# Antibody Fv mutations against an LpdD-like chaperone-like domain

## The starting design

The target was an LpdD-like chaperone-like domain-containing protein from Paenibacillaceae, possibly just one domain of it. All structures and binding outcomes here were computed, not measured.

Target sequence: MSSQKIDSKWSEAIRIRSIRMGVDVAFIVTGGKAHIGAAATAYWSEDGNVRVNALSLPGHREEELAAELATMASRSLRRTVAVVAGLHFEQPTKQDIEAIVAEARNKMKQVLNGESGTTE

Starting Fv: VH: QVQLQQSGPELVKPGASVKISCKASGYTFTKYRMNWVKQRPGQGLEWIGRINPSNGRTNYSEKFKGKATLTADKSSSTAYMHLSSLTSVDSAVYFCARGDSSNTVLDPFAYWGQGTSVTVSS VL: DILLTQSPAILSVSPGERVSLSCRASQSVLEFLHWYQQRTNGSPRPLIKYASESISGIPSRFSGSGSGTDFTLNINSVESEDIADYFCQQVFGLWRTFGAGTKLELK

Predicted structure:
């Protein structure tokens, strides 16, 4: 994967906002003319595994992304995490879609690195 | 128990195509993505891509776009990989593999087929 | 693509030794790295998931550590059945990648 995809024009277009729910957290992932396309919840079960449930609106690709971001965050933070994703850009190419997904994952990595230093 | 049974060895000439099958049993085929992995002798493992059998959606490694085509047949619980325009670098063992979880692609590949040897010879 | 560099390429050890196998990622993958064992003529099997988590049915002599870019697989006391190739796999990036592997041999 080239660094060109990671440092694309999508860096300014994609945002992640965090909302605390006690010790747990929700993330709102937006880009373009954002409206809800998918949501996912990931949590630690008693057997030590992270479980994830996700829903999407018909025709949206965000379900897999939402599930992956929720899983990444839940594992990193050791908390229950909800992700609500809405990434809607006009007429993206297949390459654009791949770059958008990669940037969303990188933004979550940045948030999780800063979240590890965040006071409760 | 989960089993992934692959088709037998293929010996083919350069420029030909092959289609490798991976028949799944012991689980609900449409609930899990199927991955494909290439292994050349001494070269380690390369992820080719994955398919979601419930809707046919695929993700490919950039290296394999245009080389590999993944399909799935729900009625027979069988995943397929078509390899086109074969050359000597395509000689390898090819595995199908399933992740441990139905709703994330981040888990390790817990279940593997036995591998299918493809030999491209002049 | 996120590159994974495994070292050493080949490791020769005596039974009972402790060994450490290295995997380094070209960029942070957080904890999203798995380890696999592949015996001669066999299919890979996972040994350690998410850098350090154990997997049911895997001997306790296998353990993993690390996060970000530097990861280690440890075998506390090598046994003869541990003769195999060992691969790391990252699952953070859009495309999965594997390291080139470490071949473990007995002296």
């Amino acid at each position: 994967m080239s660094s060109q995809k990671i440092d694309s024009k999508w860096s300014e277009a994609i945002r992640i906002r965090s909302i605390r729910m006690g010790v747990d957290v929700a993330f709102i992932v937006t880009g373009g003319k954002a409206h809800i396309g998918a949501a996912a919840t990931a949590y630690w079960s008693e057997d030590g595994n992270v479980r994830v449930n996700a829903l999407s609106l018909p025709g949206h690709r965000e379900e897999e992304l939402a599930a992956e971001l929720a899983t990444m965050a839940s594992r990193s933070l050791r908390r229950t995490v909800a992700v609500v994703a809405g990434l809607h850009f006009e007429q993206p190419t297949k390459q654009d879609i791949e770059a958008i997904v990669a940037e969303a994952r990188n933004k979550m990595k940045q948030v999780l690195n800063g979240e590890s230093g965040t006071t409760e | 128990q989960v089993q992934l049974q692959q088709s037998g060895p293929e010996l083919v000439k350069p420029g030909a195509s092959v289609k490798i099958s991976c028949k799944a049993s012991g689980y609900t085929f449409t609930k899990y993505r199927m991955n494909w992995v290439k292994q050349r002798p001494g070269q380690g493992l390369e992820w080719i891509g994955r398919i979601n059998p419930s809707n046919g959606r695929t993700n490919y490694s950039e290296k394999f776009k245009g080389k590999a085509t993944l399909t799935a047949d729900k009625s027979s619980s069988t995943a397929y990989m078509h390899l086109s325009s074969l050359t000597s670098v395509d000689s390898a063992v090819y595995f199908c593999a399933r992740g441990d979880s139905s709703n994330t692609v981040l888990d390790p590949f817990a279940y593997w087929g036995q591998g299918t040897s493809v030999t491209v010879s002049s | 693509d996120i590159l994974l560099t495994q070292s050493p390429a080949i490791l020769s050890v005596s039974p009972g030794e402790r060994v450490s196998l290295s995997c380094r990622a070209s960029q942070s993958v957080l904890e999203f790295l798995h380890w696999y064992q592949q015996r001669t003529n066999g299919s890979p099997r996972p040994l350690i998931k998410y850098a350090s988590e154990s997997i049911s049915g895997i001997p306790s002599r296998f353990s993993g550590s690390g996060s970000g870019t530097d990861f280690t697989l440890n075998i506390n006391s090598v046994e003869s059945e541990d003769i195999a190739d060992y691969f790391c796999q990252q699952v953070f990036g859009l495309w999965r990648t594997f390291g080139a592997g470490t071949k473990l041999e007995l002296k």

Numbering runs sequentially along each chain, not by an antibody scheme. Binder residues are marked VH or VL, and unmarked residues belong to the target.

The Fv sat mainly on helices. VH Arg33 and VH Arg50 formed salt bridges with Glu64, while CDR-H3 lay against Glu68, Thr71 and the strand residue Val52. VL surrounded Arg75 with aromatic and acidic side chains and reached Met72, Glu98, Arg105 and Lys109. Each mutant was built on the best design so far, the incumbent, and compared with it.

## Around CDR-H2 and CDR-L2

VH R57Y replaced a CDR-H2 arginine that only grazed His60. Relative to the incumbent, the mutant was predicted to bind far worse. It had no reliable pose, and so light an original contact did not explain the loss.

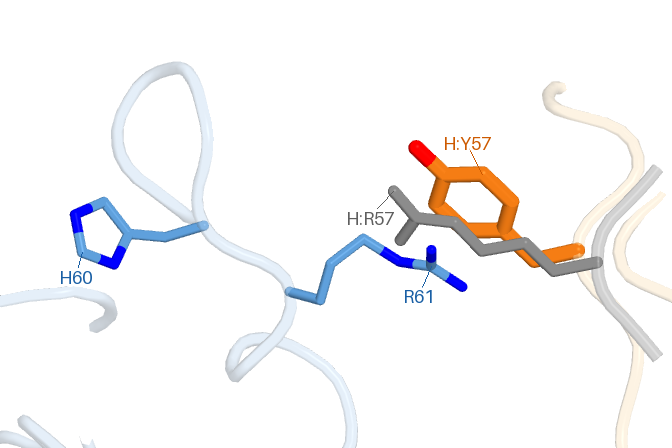
VH R57Y near His60 and Arg61, with the old side chain gray, the new one orange and target residues blue. These views use one predicted model apiece and draw its polar contacts as dashes; only those that persist from model to model count as bonds in the text.

VL Y50R changed a CDR-L2 tyrosine that lay against Arg75. Predicted affinity stood far below the incumbent's. The complex could not be modelled with confidence, plausibly because a ring suited to the arginine's flat guanidinium group had given way to a repelling positive charge.

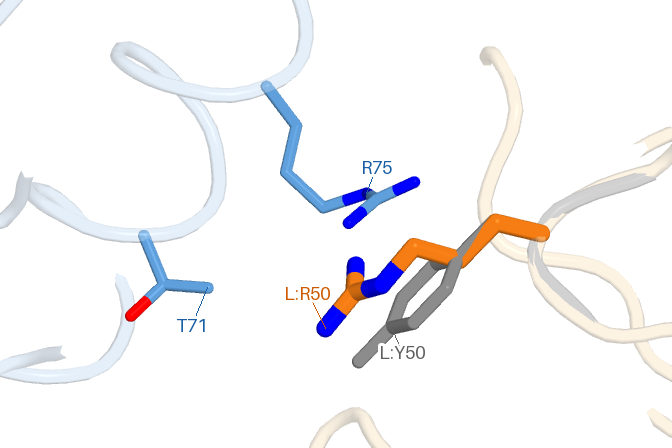
VL Y50R beside Thr71 and Arg75, with the mutant laid onto the earlier design's pose.

VH R57Y + N103I combined the tyrosine near His60 with a change to VH Asn103, which rested on Val52 and hydrogen-bonded to its backbone. With both applied, binding was expected to go down. VH Tyr57 packed against His60, and VH Ile103 kept the Val52 packing without the hydrogen bond. VH Thr58 gained a hydrogen bond to Lys94, while VL Lys49 lost one to Asn49. The contacts left unclear why this pair fell less than VH R57Y alone.

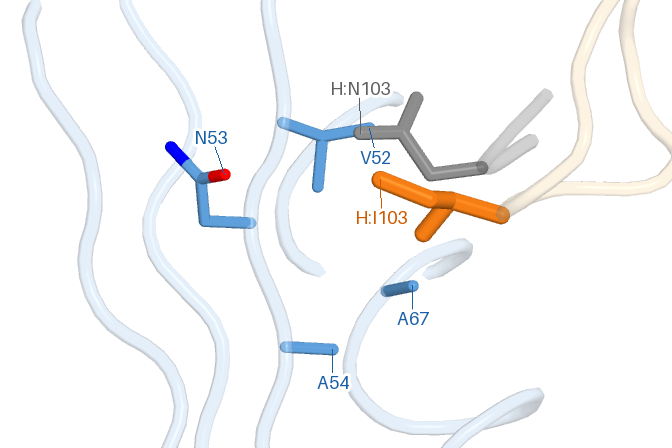
VH N103I among Val52, Asn53, Ala54 and Ala67.

VL Y50F + L94H removed the hydroxyl from the ring on Arg75 and replaced the leucine lying against Glu98. The modelled interface was likely far worse than the incumbent's. No dependable pose emerged. The missing hydroxyl or the polar ring in place of leucine could have been responsible.

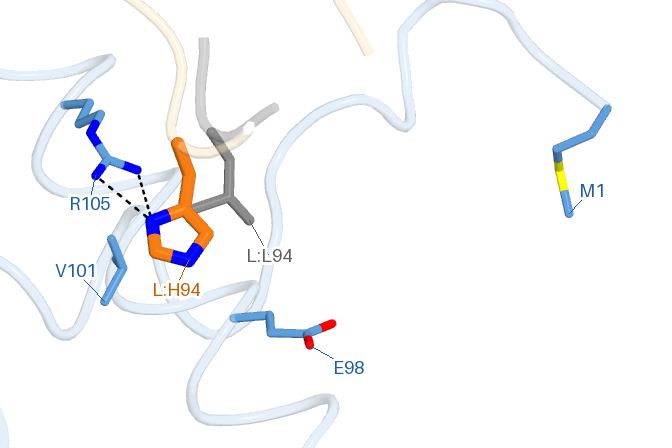
VL L94H with Met1, Glu98, Val101 and Arg105.

## The VL face over Arg75 and Arg105

VL L30G + E31H altered a leucine that touched Lys109 and a glutamate that lay along Arg75 and formed a salt bridge with it. The predicted consequence was much weaker binding. The Fv found no convincing placement. Glycine offers no side chain for packing and may have loosened CDR-L1, though the histidine's share was unknown.

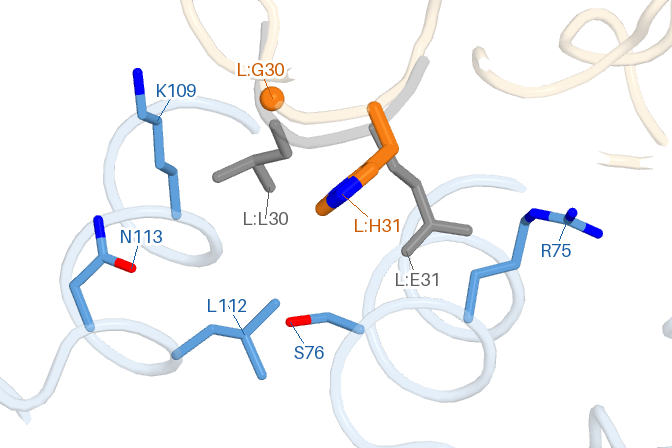
VL L30G + E31H near Arg75, Ser76, Lys109, Leu112 and Asn113.

VL F32Q + L94F exchanged the phenylalanine covering Met72 and Arg75, along with the leucine on Glu98. In their presence, modelled binding appeared greatly diminished. The pose was too uncertain for contacts to be read. The larger ring at VL 94 may have fitted poorly, but the two mutations were not separated.

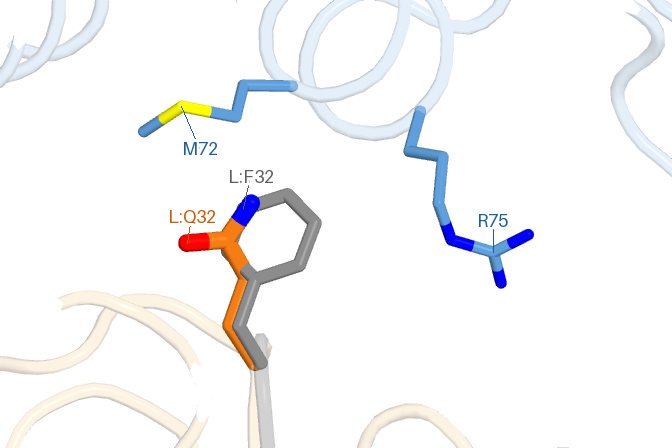
VL F32Q beside Met72 and Arg75, with the mutant laid onto the earlier design's pose.

VL F92Y + W95R changed two CDR-L3 aromatics. VL Phe92 packed against Met72, Arg105 and Lys109 and made a backbone hydrogen bond to Arg105, whereas VL Trp95 just brushed Glu98. Relative to the incumbent, the pair was predicted to bind worse. VL Tyr92 kept Met72 and Lys109 and hydrogen-bonded to the Arg105 backbone, but no longer packed on that residue. VL Arg95 formed a salt bridge with Glu98, which apparently could not offset the lost packing or the missing tryptophan.

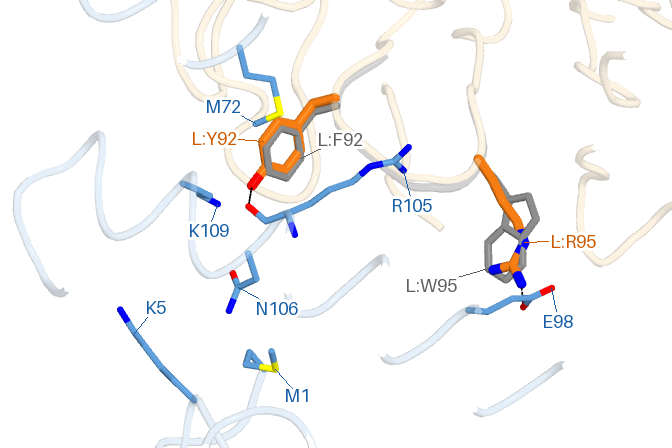
VL F92Y + W95R with Met1, Lys5, Met72, Glu98, Arg105, Asn106 and Lys109.

VL E53I + V91I replaced a glutamate paired with Arg75 and a valine whose backbone hydrogen-bonded to Arg105. Computed affinity stood far below the incumbent's. No trustworthy pose was obtained. Isoleucine could not supply the lost salt bridge, and extra bulk at VL 91 may also have disturbed CDR-L3.

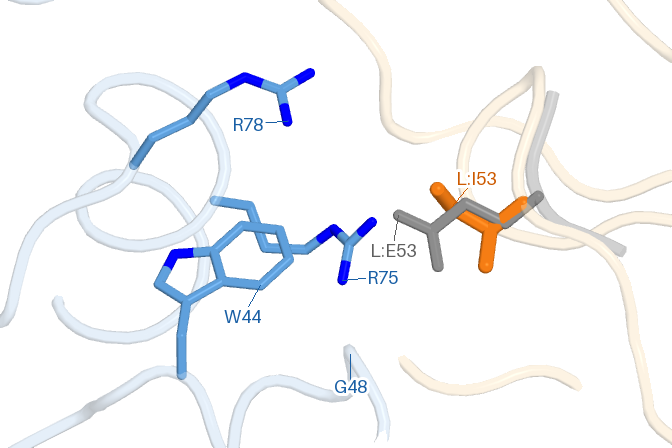
VL E53I near Trp44, Gly48, Arg75 and Arg78.

## CDR-H3 and the CDR1 loops

VH N103I, now alone, changed the asparagine that touched Val52 and bonded to its backbone. With it applied, binding was expected to stay about flat, and the incumbent was kept. The isoleucine still met Val52, and VH Thr104 settled against Ala67 and Glu68 as VH Val105 left Glu68. Nonpolar packing seemed to make up for the hydrogen bond.

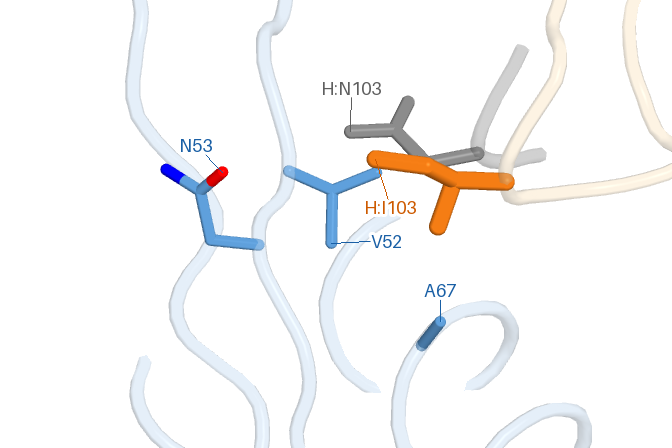
VH N103I beside Val52, Asn53 and Ala67.

VL E31S shortened the glutamate that packed and paired with Arg75. The modelled interface was likely about equal to the incumbent's, so the mutation was not adopted. The serine made no lasting target contact. This salt bridge therefore looked dispensable, perhaps because VL Glu53 already offered Arg75 a countercharge.

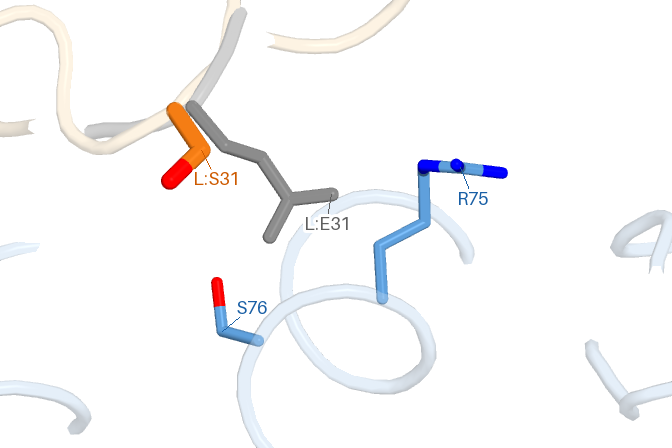
VL E31S near Arg75 and Ser76.

VL F32I + L94V put beta-branched residues in place of the ring on Met72 and Arg75 and the leucine on Glu98. The predicted result was a steep drop in binding. No pose could be trusted. Both sites stayed nonpolar, suggesting that shape mattered at one or both.

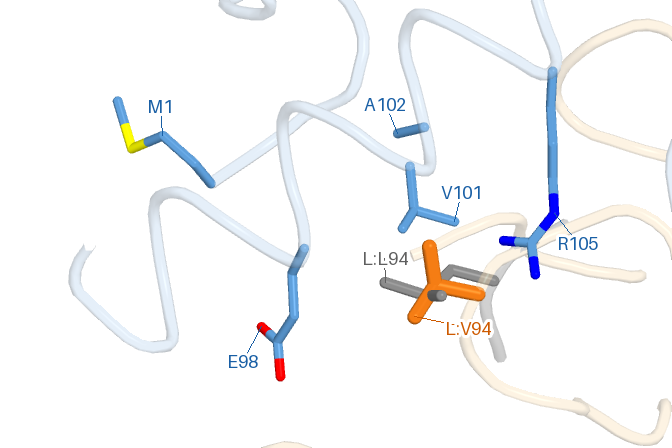
VL L94V with Met1, Glu98, Val101, Ala102 and Arg105.

VH R33N + VL E31Y removed two salt-bridging side chains, the partners of Glu64 and Arg75 respectively. With these present, computed binding appeared sharply diminished. The model did not settle on a pose. Since serine had been tolerated at VL 31, the lost Glu64 pairing was the stronger suspect, although tyrosine's bulk could also have interfered.

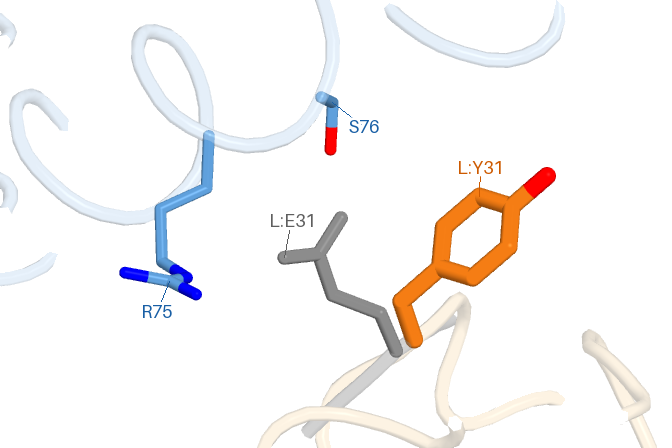
VL E31Y near Arg75 and Ser76.

## The Glu68 helix and surrounding contacts

VH V105T changed a CDR-H3 valine that rested against Glu68. Relative to the incumbent, it was predicted to bind better, and it became the new incumbent. The threonine hydrogen-bonded to Glu68, and VL Gln27 gained a hydrogen bond to Lys109. Threonine keeps valine's shape but swaps a methyl for a hydroxyl, probably a better neighbor for a carboxylate.

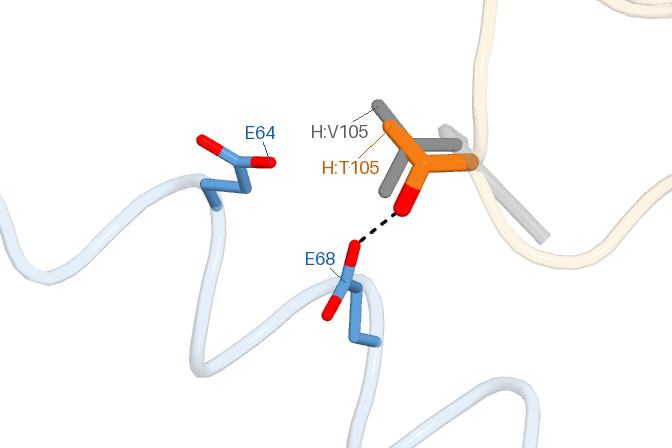
VH V105T beside Glu64 and Glu68.

VH N103I + VL G93A, built on VH V105T, changed the asparagine at Val52 and a glycine that by then only skimmed Arg105. Predicted affinity stood above the incumbent's, and both mutations were carried forward. VH Ile103 packed against Val52, VH Thr104 met Ala67 and Glu68, and the VH Thr58 backbone bonded to Lys94. VH Arg50 lost its Glu64 salt bridge, but VH Glu62 was no longer close to the like-charged Glu98. VL Ala93 hardly touched Arg105 and may instead have steadied its loop. Neither mutation was tested alone on this background, so the credit stayed shared.

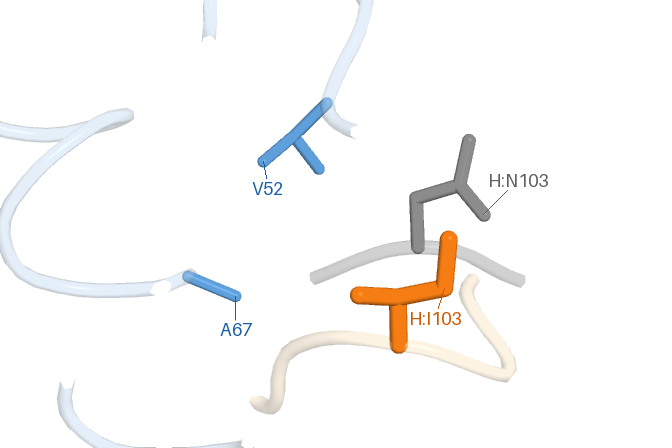
VH N103I beside Val52 and Ala67.

VH T58I + VL L30V replaced a threonine that hydrogen-bonded to Lys94 through both backbone and side chain, and the leucine on Lys109. With both applied, binding was expected to fall steeply. Neither new residue held a steady target contact. Isoleucine lacks the hydroxyl and valine has less reach than leucine, so the Fv probably lost its grip on both lysines.

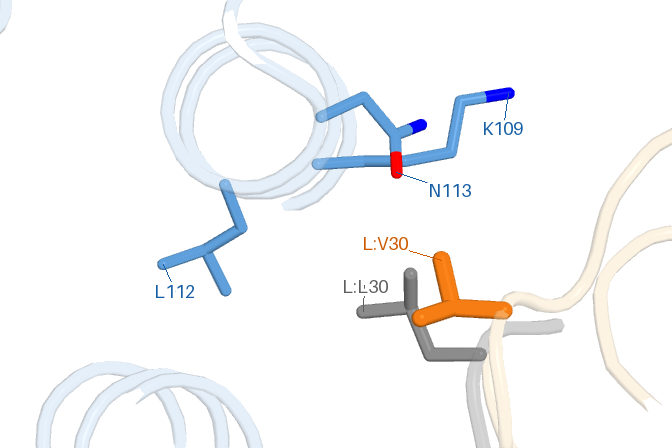
VL L30V near Lys109, Leu112 and Asn113.

VH T104V + VL F32Q changed the threonine against Ala67 and Glu68 and the phenylalanine over Met72 and Arg75. The modelled interface was likely better than the incumbent's, and the pair was kept. VH Val104 retained both contacts, its extra methyl plausibly suiting Ala67. VL Gln32 only brushed the ring's former partners, while VL Leu30 reached Met72, VL Glu53 packed against Trp44 and VL Lys49 bonded to Asn49. VH Leu106 left Thr71, and VL Glu31 lost its Arg75 salt bridge. Neither mutation could be credited alone, but the ring at VL 32 was evidently replaceable in this setting.

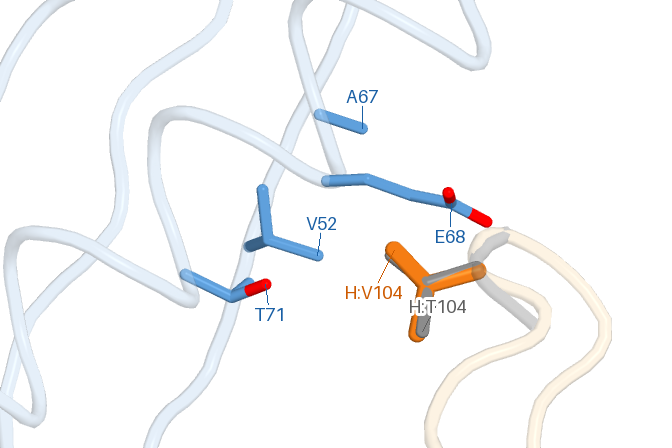
VH T104V among Val52, Ala67, Glu68 and Thr71.

## The final design

The best design carried VH N103I + T104V + V105T and VL F32Q + G93A. Its interface was modelled with confidence, and it was predicted to bind far better than the starting Fv.

Final Fv: VH: QVQLQQSGPELVKPGASVKISCKASGYTFTKYRMNWVKQRPGQGLEWIGRINPSNGRTNYSEKFKGKATLTADKSSSTAYMHLSSLTSVDSAVYFCARGDSSIVTLDPFAYWGQGTSVTVSS VL: DILLTQSPAILSVSPGERVSLSCRASQSVLEQLHWYQQRTNGSPRPLIKYASESISGIPSRFSGSGSGTDFTLNINSVESEDIADYFCQQVFALWRTFGAGTKLELK

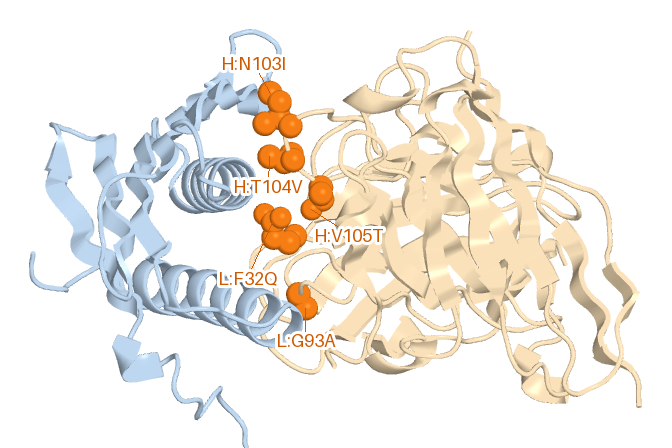
The whole final complex, with the target pale blue, the binder pale orange and side chains that differ from the start as orange spheres.

## What the target wants from a binder

The predictions favored a CDR-H3 with branched nonpolar side chains at VH 103 and 104, against Val52 and Ala67, followed by a hydroxyl at VH 105 for Glu68. Only that last preference was shown by a single mutation.

Elsewhere they favored keeping VH Arg33 for Glu64, VH Thr58 for Lys94, and VL Tyr50 and VL Glu53 for Arg75. Nonpolar cover came from VL Leu30 on Met72 and Lys109, VL Phe92 on Met72 and Arg105, and VL Leu94 on Glu98, Val101 and Ala102. Most of these were changed only in pairs, so their individual importance remained an inference. VL 31 tolerated serine, and VL 32 accepted glutamine alongside the remodelled CDR-H3.

The predictions argued against a positive charge at VL 50 facing Arg75, tyrosine at VH 57, and shortening VL Leu30. Every mutant that replaced VL Leu94 also fared far worse. Salt bridges alone were a poor guide, since one mutant gained a bridge and declined while another lost one at no predicted cost.